# A minibinder against glycine cleavage system H protein

The starting design is an 87-residue minibinder that sets its strands and its second helix against a largely β-stranded patch of the glycine cleavage system H protein from Anaeromyxobacter dehalogenans. All structures and binding outcomes here are computed predictions, and none has been measured in an assay.

Target sequence: MEIPEDLRYTREHEWARRKGSAIVVGITDFAQQQLGDVVYVELPDVGDPVKKGESFGVVESTKAVSELFAPISGKVIEVNDPLSDAPETINEDPYEEGWMITIEPSDPKDLEALMDAAAYKAFVEEQE

Starting design: RPLLDFPPPLSPEQERIADKAEAALERVRRARGGRVVAAYILGDNLYAVFDNSDDVYAFDATTGELRPFTSPKYARRLRDQYPLRNR

In silico complex, binder last:
């Protein structure tokens, strides 16, 4: 199970990566392992508002359907459109090619409230 | 009669999940009206769509919880792929 040191994490197993003034979002290696094979993903449109803790999309695996939750509030400025045709990319490369949306945050400091890698690792290990 | 009129056959486990979900979905019908037009059993979960809403009702048979989420696209996917018989 991979947990990159430079990312921030939610209790719903999303990761957030700083990219200039923007935030890139996806789901963790742990999340994709728990979901199983992803067969469908639904993402918002560029320009859509998102609110911290509110759903921005849906993922369906061979085992379950789950909502995707925004780690911070802001506006969607980029969407990984190729995922619609190749949702298994989320399983294969969750931290790079499996990215989902890019958010222009309403408050850049909101990223600092998320778990760092050490906190997320402890959180995951206590749930096991 | 039942809200969840699945095309046969269902396994005994799927019937058990549907029976549990029926009670929870009946409360939604009483509160908001409508009828269930599509439903999908996946593992221990059931996902249902009413004719009058873009909400997807996710039922977890292990906890008995029913949680809606709004997704017009996913609701359409369920209506297209997993329609109920509804008679």
């Amino acid at each position: 199970m991979e947990i990159p040191e430079d990312l921030r994490y939610t209790r719903e197993h999303e990761w957030a990566r700083r990219k200039g003034s923007a935030i890139v979002v996806g789901i963790t290696d742990f999340a994709q392992q728990q979901l199983g094979d992803v067969v469908y993903v639904e993402l918002p449109d560029v320009g859509d508002p998102v609110k911290k803790g509110e759903s921005f999309g849906v993922v369906e695996s061979t085992k379950a359907v789950s909502e995707l939750f925004a780690p911070i509030s802001g506006k969607v400025i980029e969407v990984n459109d190729p995922l619609s045709d190749a949702p298994e990319t989320i399983n294969e490369d969750p931290y790079e090619e499996g990215w989902m949306i890019t958010i222009e945050p309403s408050d850049p400091k909101d990223l600092e409230a998320l778990m760092d890698a050490a906190a997320y690792k402890a959180f995951v290990e206590e749930q096991e | 009669r039942p809200l969840l009129d699945f095309p046969p056959p269902l396994s005994p486990e799927q019937e058990r999940i549907a029976d549990k979900a029926e009670a929870a979905l009946e409360r939604v019908r009483r509160a908001r009206g409508g009828r269930v037009v599509a439903a999908y059993i996946l593992g221990d979960n059931l996902y249902a769509v009413f004719d009058n809403s873009d909400d997807v009702y996710a039922f977890d048979a292990t906890t008995g919880e029913l949680r809606p989420f709004t997704s017009p696209k996913y609701a359409r996917r369920l209506r297209d792929q997993y329609p109920l018989r509804n008679r």

From the binder's strands, Leu42 rests against target Thr62, Lys63 and Ala64. Binder Tyr47 lies on target Val65 and hydrogen-bonds to its backbone, while binder Phe69 covers target Val58 and Glu67.

From the binder's second helix, Tyr74 sits among target Tyr40, Val58, Glu60 and Val65, hydrogen-bonding to Glu60 and, through its own backbone, to target Glu42. Binder Arg77 leans on target Tyr40 and forms a salt bridge with the same Glu60. Target Glu42 also receives a hydrogen bond from binder Ser71 and touches binder Lys73.

Each mutant is built on, and compared with, the working design, meaning the best design so far. Substitutions always refer to the binder.

## Y74H and R77I

Together, Y74H and R77I are predicted to be very harmful. Histidine is shorter than the tyrosine that reaches target Glu60, and isoleucine has no charge to pair with that carboxylate. The mutant cannot be placed reliably on the target, so the loss of these contacts is only a likely explanation.

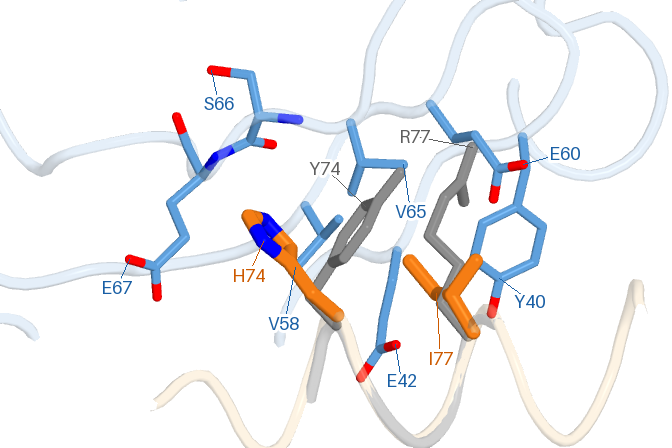
Y74H and R77I near target Tyr40, Glu42, Val58, Glu60 and Val65, with the old binder laid onto the new pose, old side chains in gray, new ones in orange and target residues in blue. Dashes in these pictures mark polar contacts in a single prediction; the description keeps to bonds found in a majority of the models.

## Y74D and R77W

With Y74D and R77W, predicted affinity decreases sharply. In the original arrangement, aspartate would replace a well-packed ring with a negative charge near target Glu42 and Glu60, just as tryptophan removes a compensating positive charge. Repulsion is plausible, though the modelled pose is too uncertain to show it.

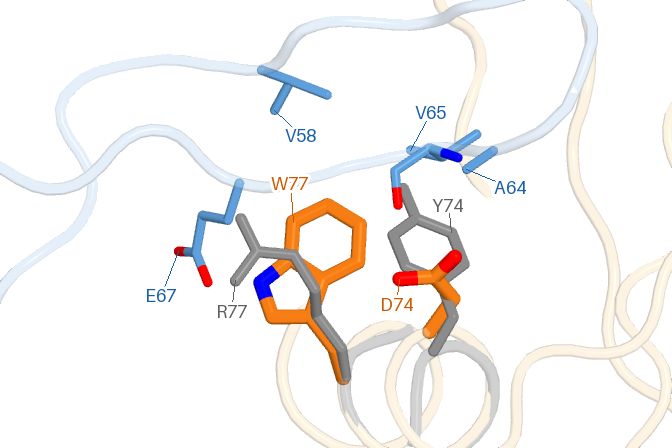
Y74D and R77W with target Val58, Ala64, Val65 and Glu67, the old binder overlaid on the new pose.

## N45Q and Y47I

The mutant carrying N45Q and Y47I is probably a poorer predicted binder, and it is set aside. On the binder's second strand, Asn45 only grazes target Lys63 and Ala64, whereas the longer Gln45 lies against Ala64 and hydrogen-bonds to the backbone of target Val65. Binder Ile47 still touches that valine but lacks tyrosine's hydrogen bond to it, and binder Tyr74 loses its backbone bond to target Glu42. The gains seem not to cover the losses.

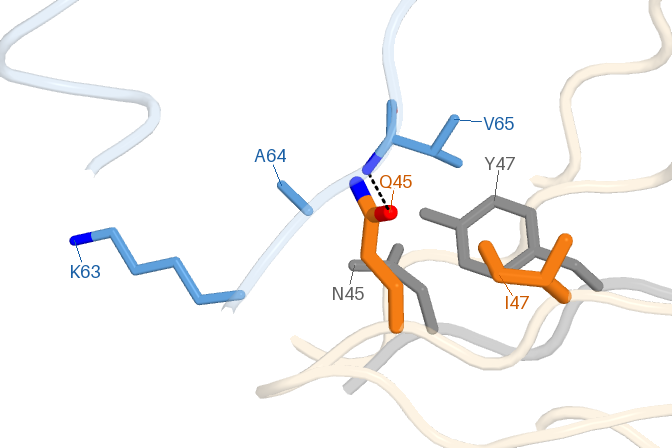
N45Q and Y47I beside target Lys63, Ala64 and Val65.

## K73R and R77A

Predicted binding is far weaker with K73R and R77A, and no dependable pose emerges. Arginine preserves the positive charge beside target Glu42, while alanine can neither bridge to target Glu60 nor cover target Tyr40 as arginine does. Chemistry casts suspicion on R77A, but this pair does not separate the two.

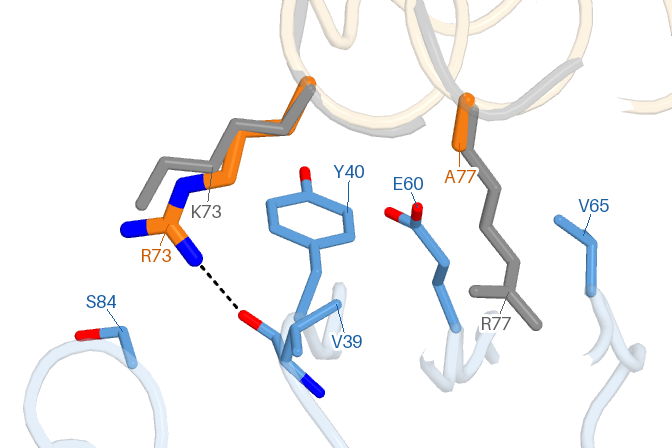
K73R and R77A with target Val39, Tyr40, Glu60 and Val65, the old binder superposed on the new pose.

## L42W and F69L

L42W with F69L is far inferior by the score. Tryptophan may be too bulky for the place binder Leu42 occupies against target Thr62, Lys63 and Ala64, and leucine offers target Val58 and Glu67 less surface than the ring of binder Phe69. Without a trustworthy pose, both ideas remain inferences.

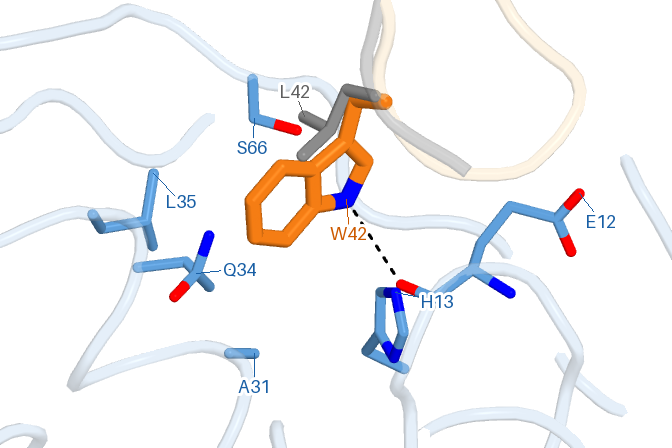
L42W with target Glu12, His13, Ala31, Gln34, Leu35 and Ser66, the old binder laid onto the new pose.

## L42V and Y74I

Combining L42V and Y74I gives a much poorer predicted binder, with no settled placement. Valine has less reach toward the target loop at Thr62 and Lys63, and isoleucine lacks both tyrosine's flat ring and its hydroxyl for target Glu60. Hydrophobic character alone appears insufficient at one or both positions.

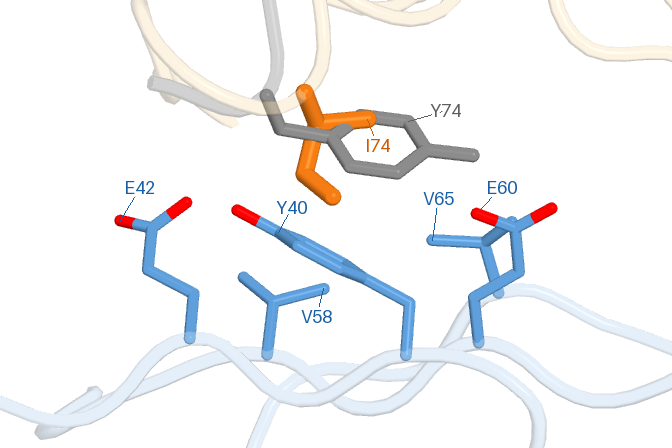
Y74I among target Tyr40, Glu42, Val58, Glu60 and Val65.

## E22Y and Y40L

The pair E22Y and Y40L is predicted to be helpful, and this mutant replaces the start as the working design. Binder position 22, in the first helix, makes no lasting target contact with either side chain. Binder position 40, in the first strand, only skims target Glu60 before and after. Nearby, binder Tyr47 gains contact with target Ala64, perhaps because the strands settle differently, but the contacts do not reveal which substitution matters.

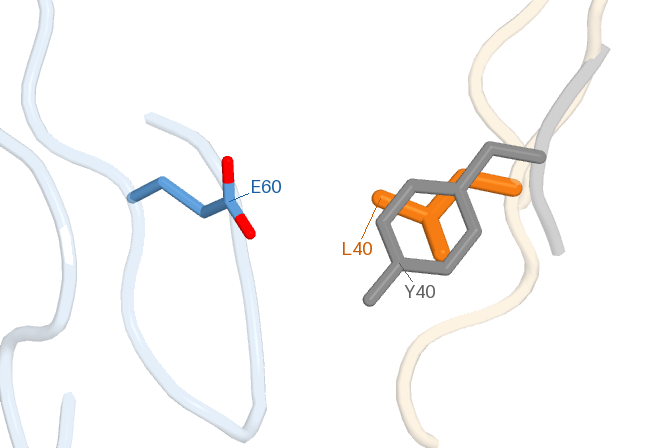
Y40L beside target Glu60.

## G43E and K73R

Predicted affinity increases with G43E and K73R, and both are carried forward. Binder Gly43, in a loop, hardly reaches target Lys63, whereas glutamate lies against it and brings a complementary charge, although no salt bridge is modelled. Binder Leu42 also picks up contact with target Thr62, as in the starting design.

Binder Arg73 keeps lysine's contact with target Glu42, adds a salt bridge to it and hydrogen-bonds to the backbone of target Leu43. Its broad guanidinium group is well suited to serving neighbouring acceptors. Either substitution could account for the gain, and the acceptance of arginine here further implicates R77A in the earlier K73R mutant.

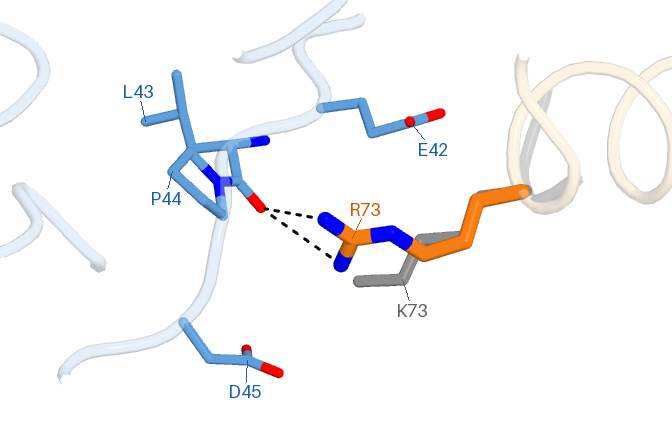
K73R beside target Glu42, Leu43, Pro44 and Asp45.

## P2V and R67K

P2V and R67K leave predicted binding about the same and are not adopted. Neither the binder's N-terminal loop position nor its fourth-strand position holds a steady target contact, before or after. A hydrogen bond that the working design makes from binder Asn45 to the backbone of target Lys63 disappears without evident cost.

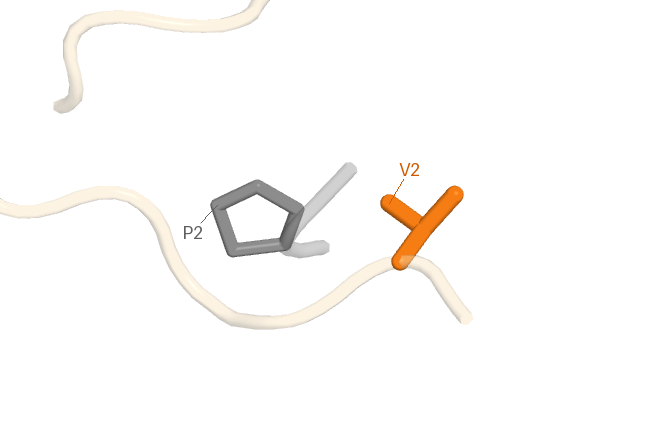
P2V, with no target residue close enough to draw.

## A31E and D60N

A31E with D60N is predicted to be harmless but brings no gain, so the working design stands. One substitution adds a negative charge to the binder's first helix and the other removes one from its third strand, both at sites without steady target contact.

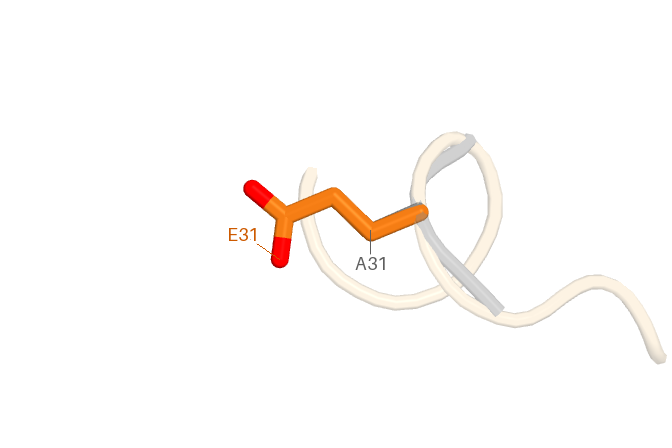
A31E, with no target residue near enough to appear.

## L42W and F69V

Predicted affinity decreases steeply with L42W and F69V, and the binder's placement becomes uncertain. Tryptophan may again crowd the target around Thr62 to Ala64, while valine removes the ring lying on target Glu67. Both mutants containing L42W also shrink binder Phe69, so the blame cannot be divided.

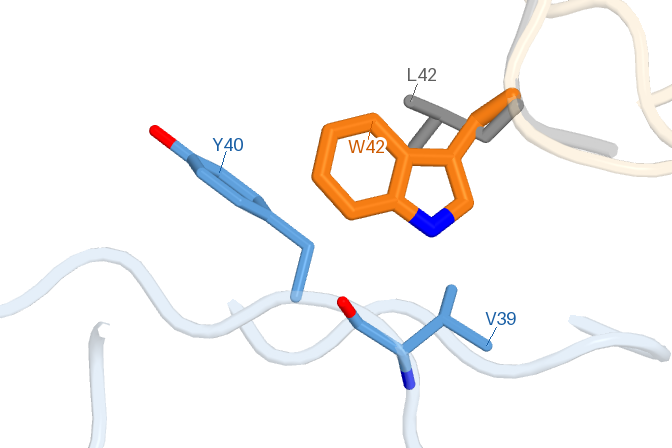
L42W with target Val39 and Tyr40, the old binder overlaid on the new pose.

## P7F and L40M

By the score, the mutant with P7F and L40M is level with the working design, which is retained. Binder position 7 stays off the interface, and binder Met40 merely brushes target Glu60 and Val65. Binder Phe69 gains contact with that valine, while binder Leu42 leaves target Thr62 and binder Tyr82 loses a hydrogen bond it makes to target Glu60 in the working design. These shifts either offset each other or matter little.

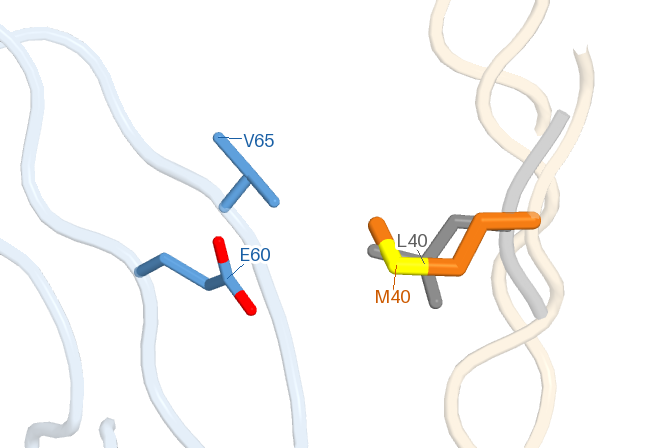
L40M near target Glu60 and Val65.

## N45Y and Y47W

N45Y and Y47W make predicted binding weaker. Binder Asn45 hydrogen-bonds to the backbone of target Lys63, but tyrosine there finds no steady contact. Binder Trp47 still covers target Ala64 and Val65, yet loses tyrosine's bond to the Val65 backbone. Elsewhere, binder Arg73 loses its salt bridge to target Glu42, and binder Tyr82 settles against target Glu60. Larger rings seem a poor exchange for hydrogen bonds to this stretch of target backbone.

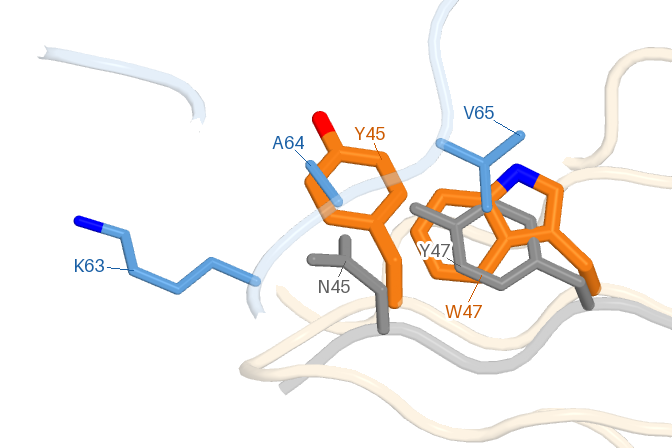
Y47W and N45Y beside target Lys63, Ala64 and Val65.

## F69H and Y74R

F69H together with Y74R is predicted to be severely harmful, and the mutant has no reliable pose. Histidine makes the ring facing target Glu67 smaller and more polar. Arginine might seem a match for target Glu60, but the tyrosine it replaces also fits against target Tyr40, Val58 and Val65, a largely nonpolar setting that probably suits a ring better.

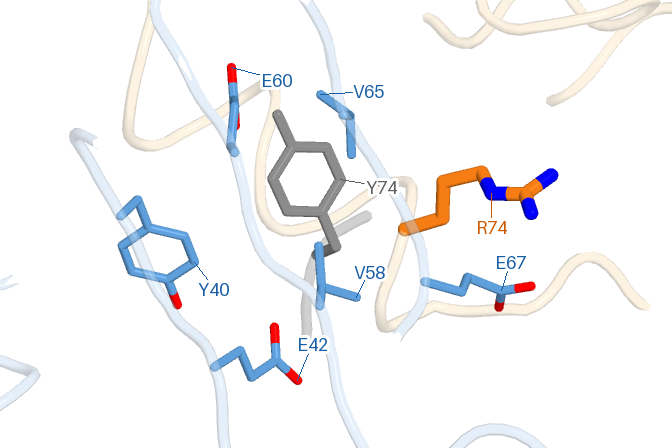
Y74R among target Tyr40, Glu42, Val58, Glu60, Val65 and Glu67.

## L40N and E43Y

Predicted affinity is essentially unchanged by L40N and E43Y, and neither is kept. Binder Asn40 gives up leucine's marginal contact with target Glu60, while binder Tyr43 spreads over target Thr62 as well as Lys63. Binder Arg67 gains a salt bridge to target Glu67, and binder Phe69 reaches target Val65. Against this, binder Leu42 and Tyr82 lose their contacts with target Thr62 and Glu60, respectively. A negative charge at binder position 43 thus appears dispensable, at least in this combination.

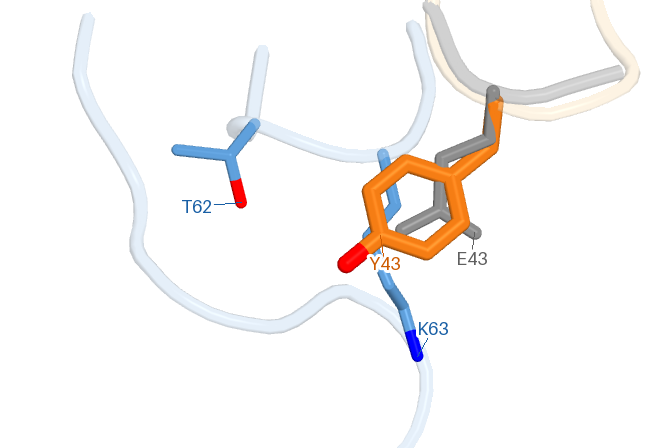
E43Y beside target Thr62 and Lys63.

## L3H and R67K

L3H and R67K yield a slightly better predicted binder, which becomes the working design. Neither position engages the target steadily, before or after, and binder Arg73 loses its salt bridge to target Glu42, so the contacts do not explain the gain. R67K made no clear difference alongside P2V, but that is too little evidence to credit L3H.

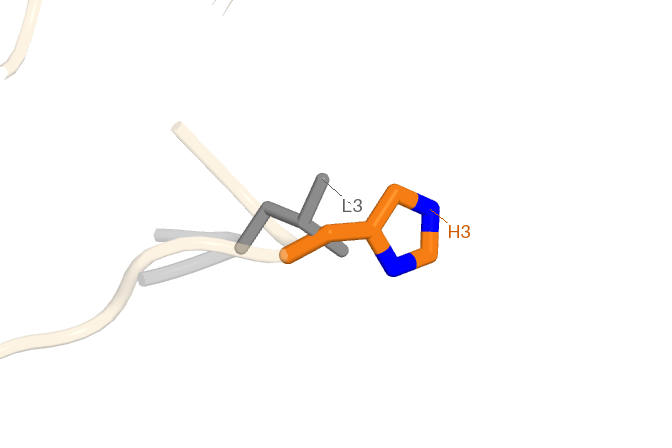
L3H, with no target residue within drawing range.

## P2V and D60N

The mutant combining P2V and D60N is inferior by the score, although each substitution has appeared in a harmless pair. Neither site has steady target contact. Binder Phe69 gains target Val58 and Val65, while binder Leu42 parts from target Thr62 and binder Tyr82 from target Glu60. The same losses occur in neutral mutants, leaving the cause unclear.

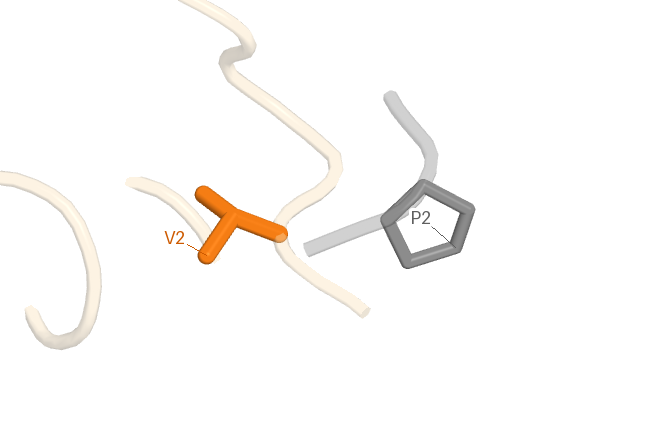
P2V, with the old binder laid onto the new pose and no target residue close enough to draw.

## P8V and Q81L

With P8V and Q81L, predicted binding hardly moves, and the working design stays. These sites, in the binder's N-terminal loop and second helix, remain out of steady contact. Binder Phe69 gains target Val58, and binder Arg73 forms a salt bridge with target Asp45. Meanwhile binder Leu42, Asn45 and Tyr82 lose their links to target Thr62, Lys63 and Glu60, respectively, in what may be an even trade.

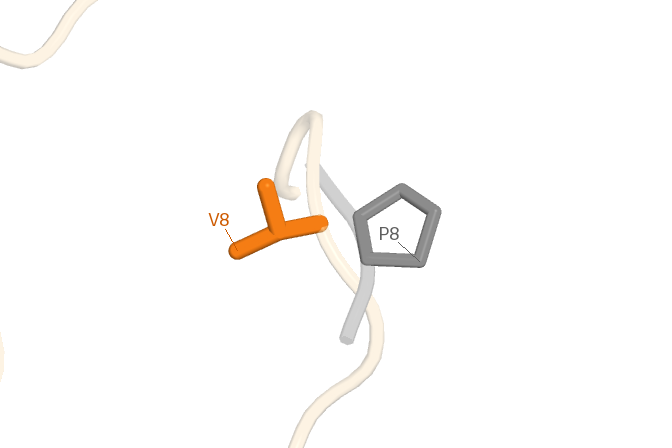
P8V, with no target residue near enough to show.

## Y47F and R77N

Y47F and R77N make predicted binding much weaker. Binder Phe47 stays on target Val65, but it has no hydroxyl to bond to the backbone and it loses target Ala64. Binder Asn77 still touches target Tyr40 but cannot form the salt bridge with target Glu60. Binder Leu42 also loses target Thr62, and binder Asn45 its bond to target Lys63. A new salt bridge from binder Arg73 to target Asp45 does not make up the difference. Since both substituted sites retain some packing, the result suggests that one or both of their polar bonds matter greatly.

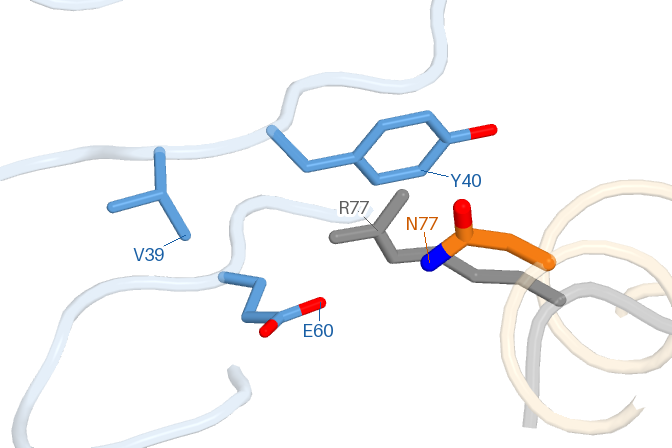
R77N beside target Val39, Tyr40 and Glu60.

## The design with L3H, E22Y, Y40L, G43E, R67K and K73R

The best design overall carries these six substitutions. It is a far better predicted binder than the start, and its interface is modelled with confidence.

Final sequence: RPHLDFPPPLSPEQERIADKAYAALERVRRARGGRVVAALILEDNLYAVFDNSDDVYAFDATTGELKPFTSPRYARRLRDQYPLRNR

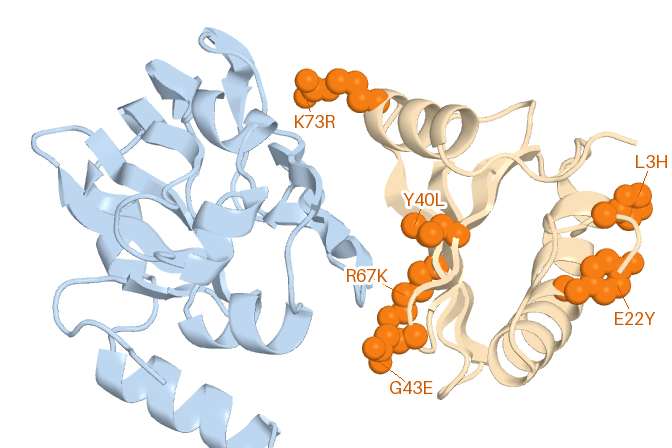
The whole final complex, with the target in pale blue, the binder in pale orange and side chains that differ from the start as orange spheres.

## What this target wants from a binder

On the binder's second helix, the predictions favor tyrosine at position 74, with its ring among target Tyr40, Val58 and Val65 and its hydroxyl at target Glu60. They favor arginine at binder position 77 to pair with the same glutamate, which also accepts a seemingly less essential bond from binder Tyr82. Target Glu42 is met by binder Ser71 and Arg73. That arginine also bonds to the backbone of target Leu43, while its salt bridges come and go without tracking the outcomes.

On the binder's strands, the favored side chains are Asn45 and Tyr47 for hydrogen bonds to the target backbone at Lys63 and Val65, a medium-sized Leu42 against target Thr62 to Ala64, and an aromatic Phe69 against target Glu67. Binder loop position 43 accommodates glutamate or tyrosine against target Lys63. Binder position 40 accepts leucine, methionine or asparagine, and sites away from the interface can shift predicted affinity either way for reasons the contacts leave open.

The predictions argue against trading the backbone hydrogen bonds for bulk, and most strongly against replacing binder Leu42, Phe69, Tyr74 or Arg77. Every mutant that alters any of these four is a far poorer predicted binder, although the paired substitutions leave each residue's own share unresolved.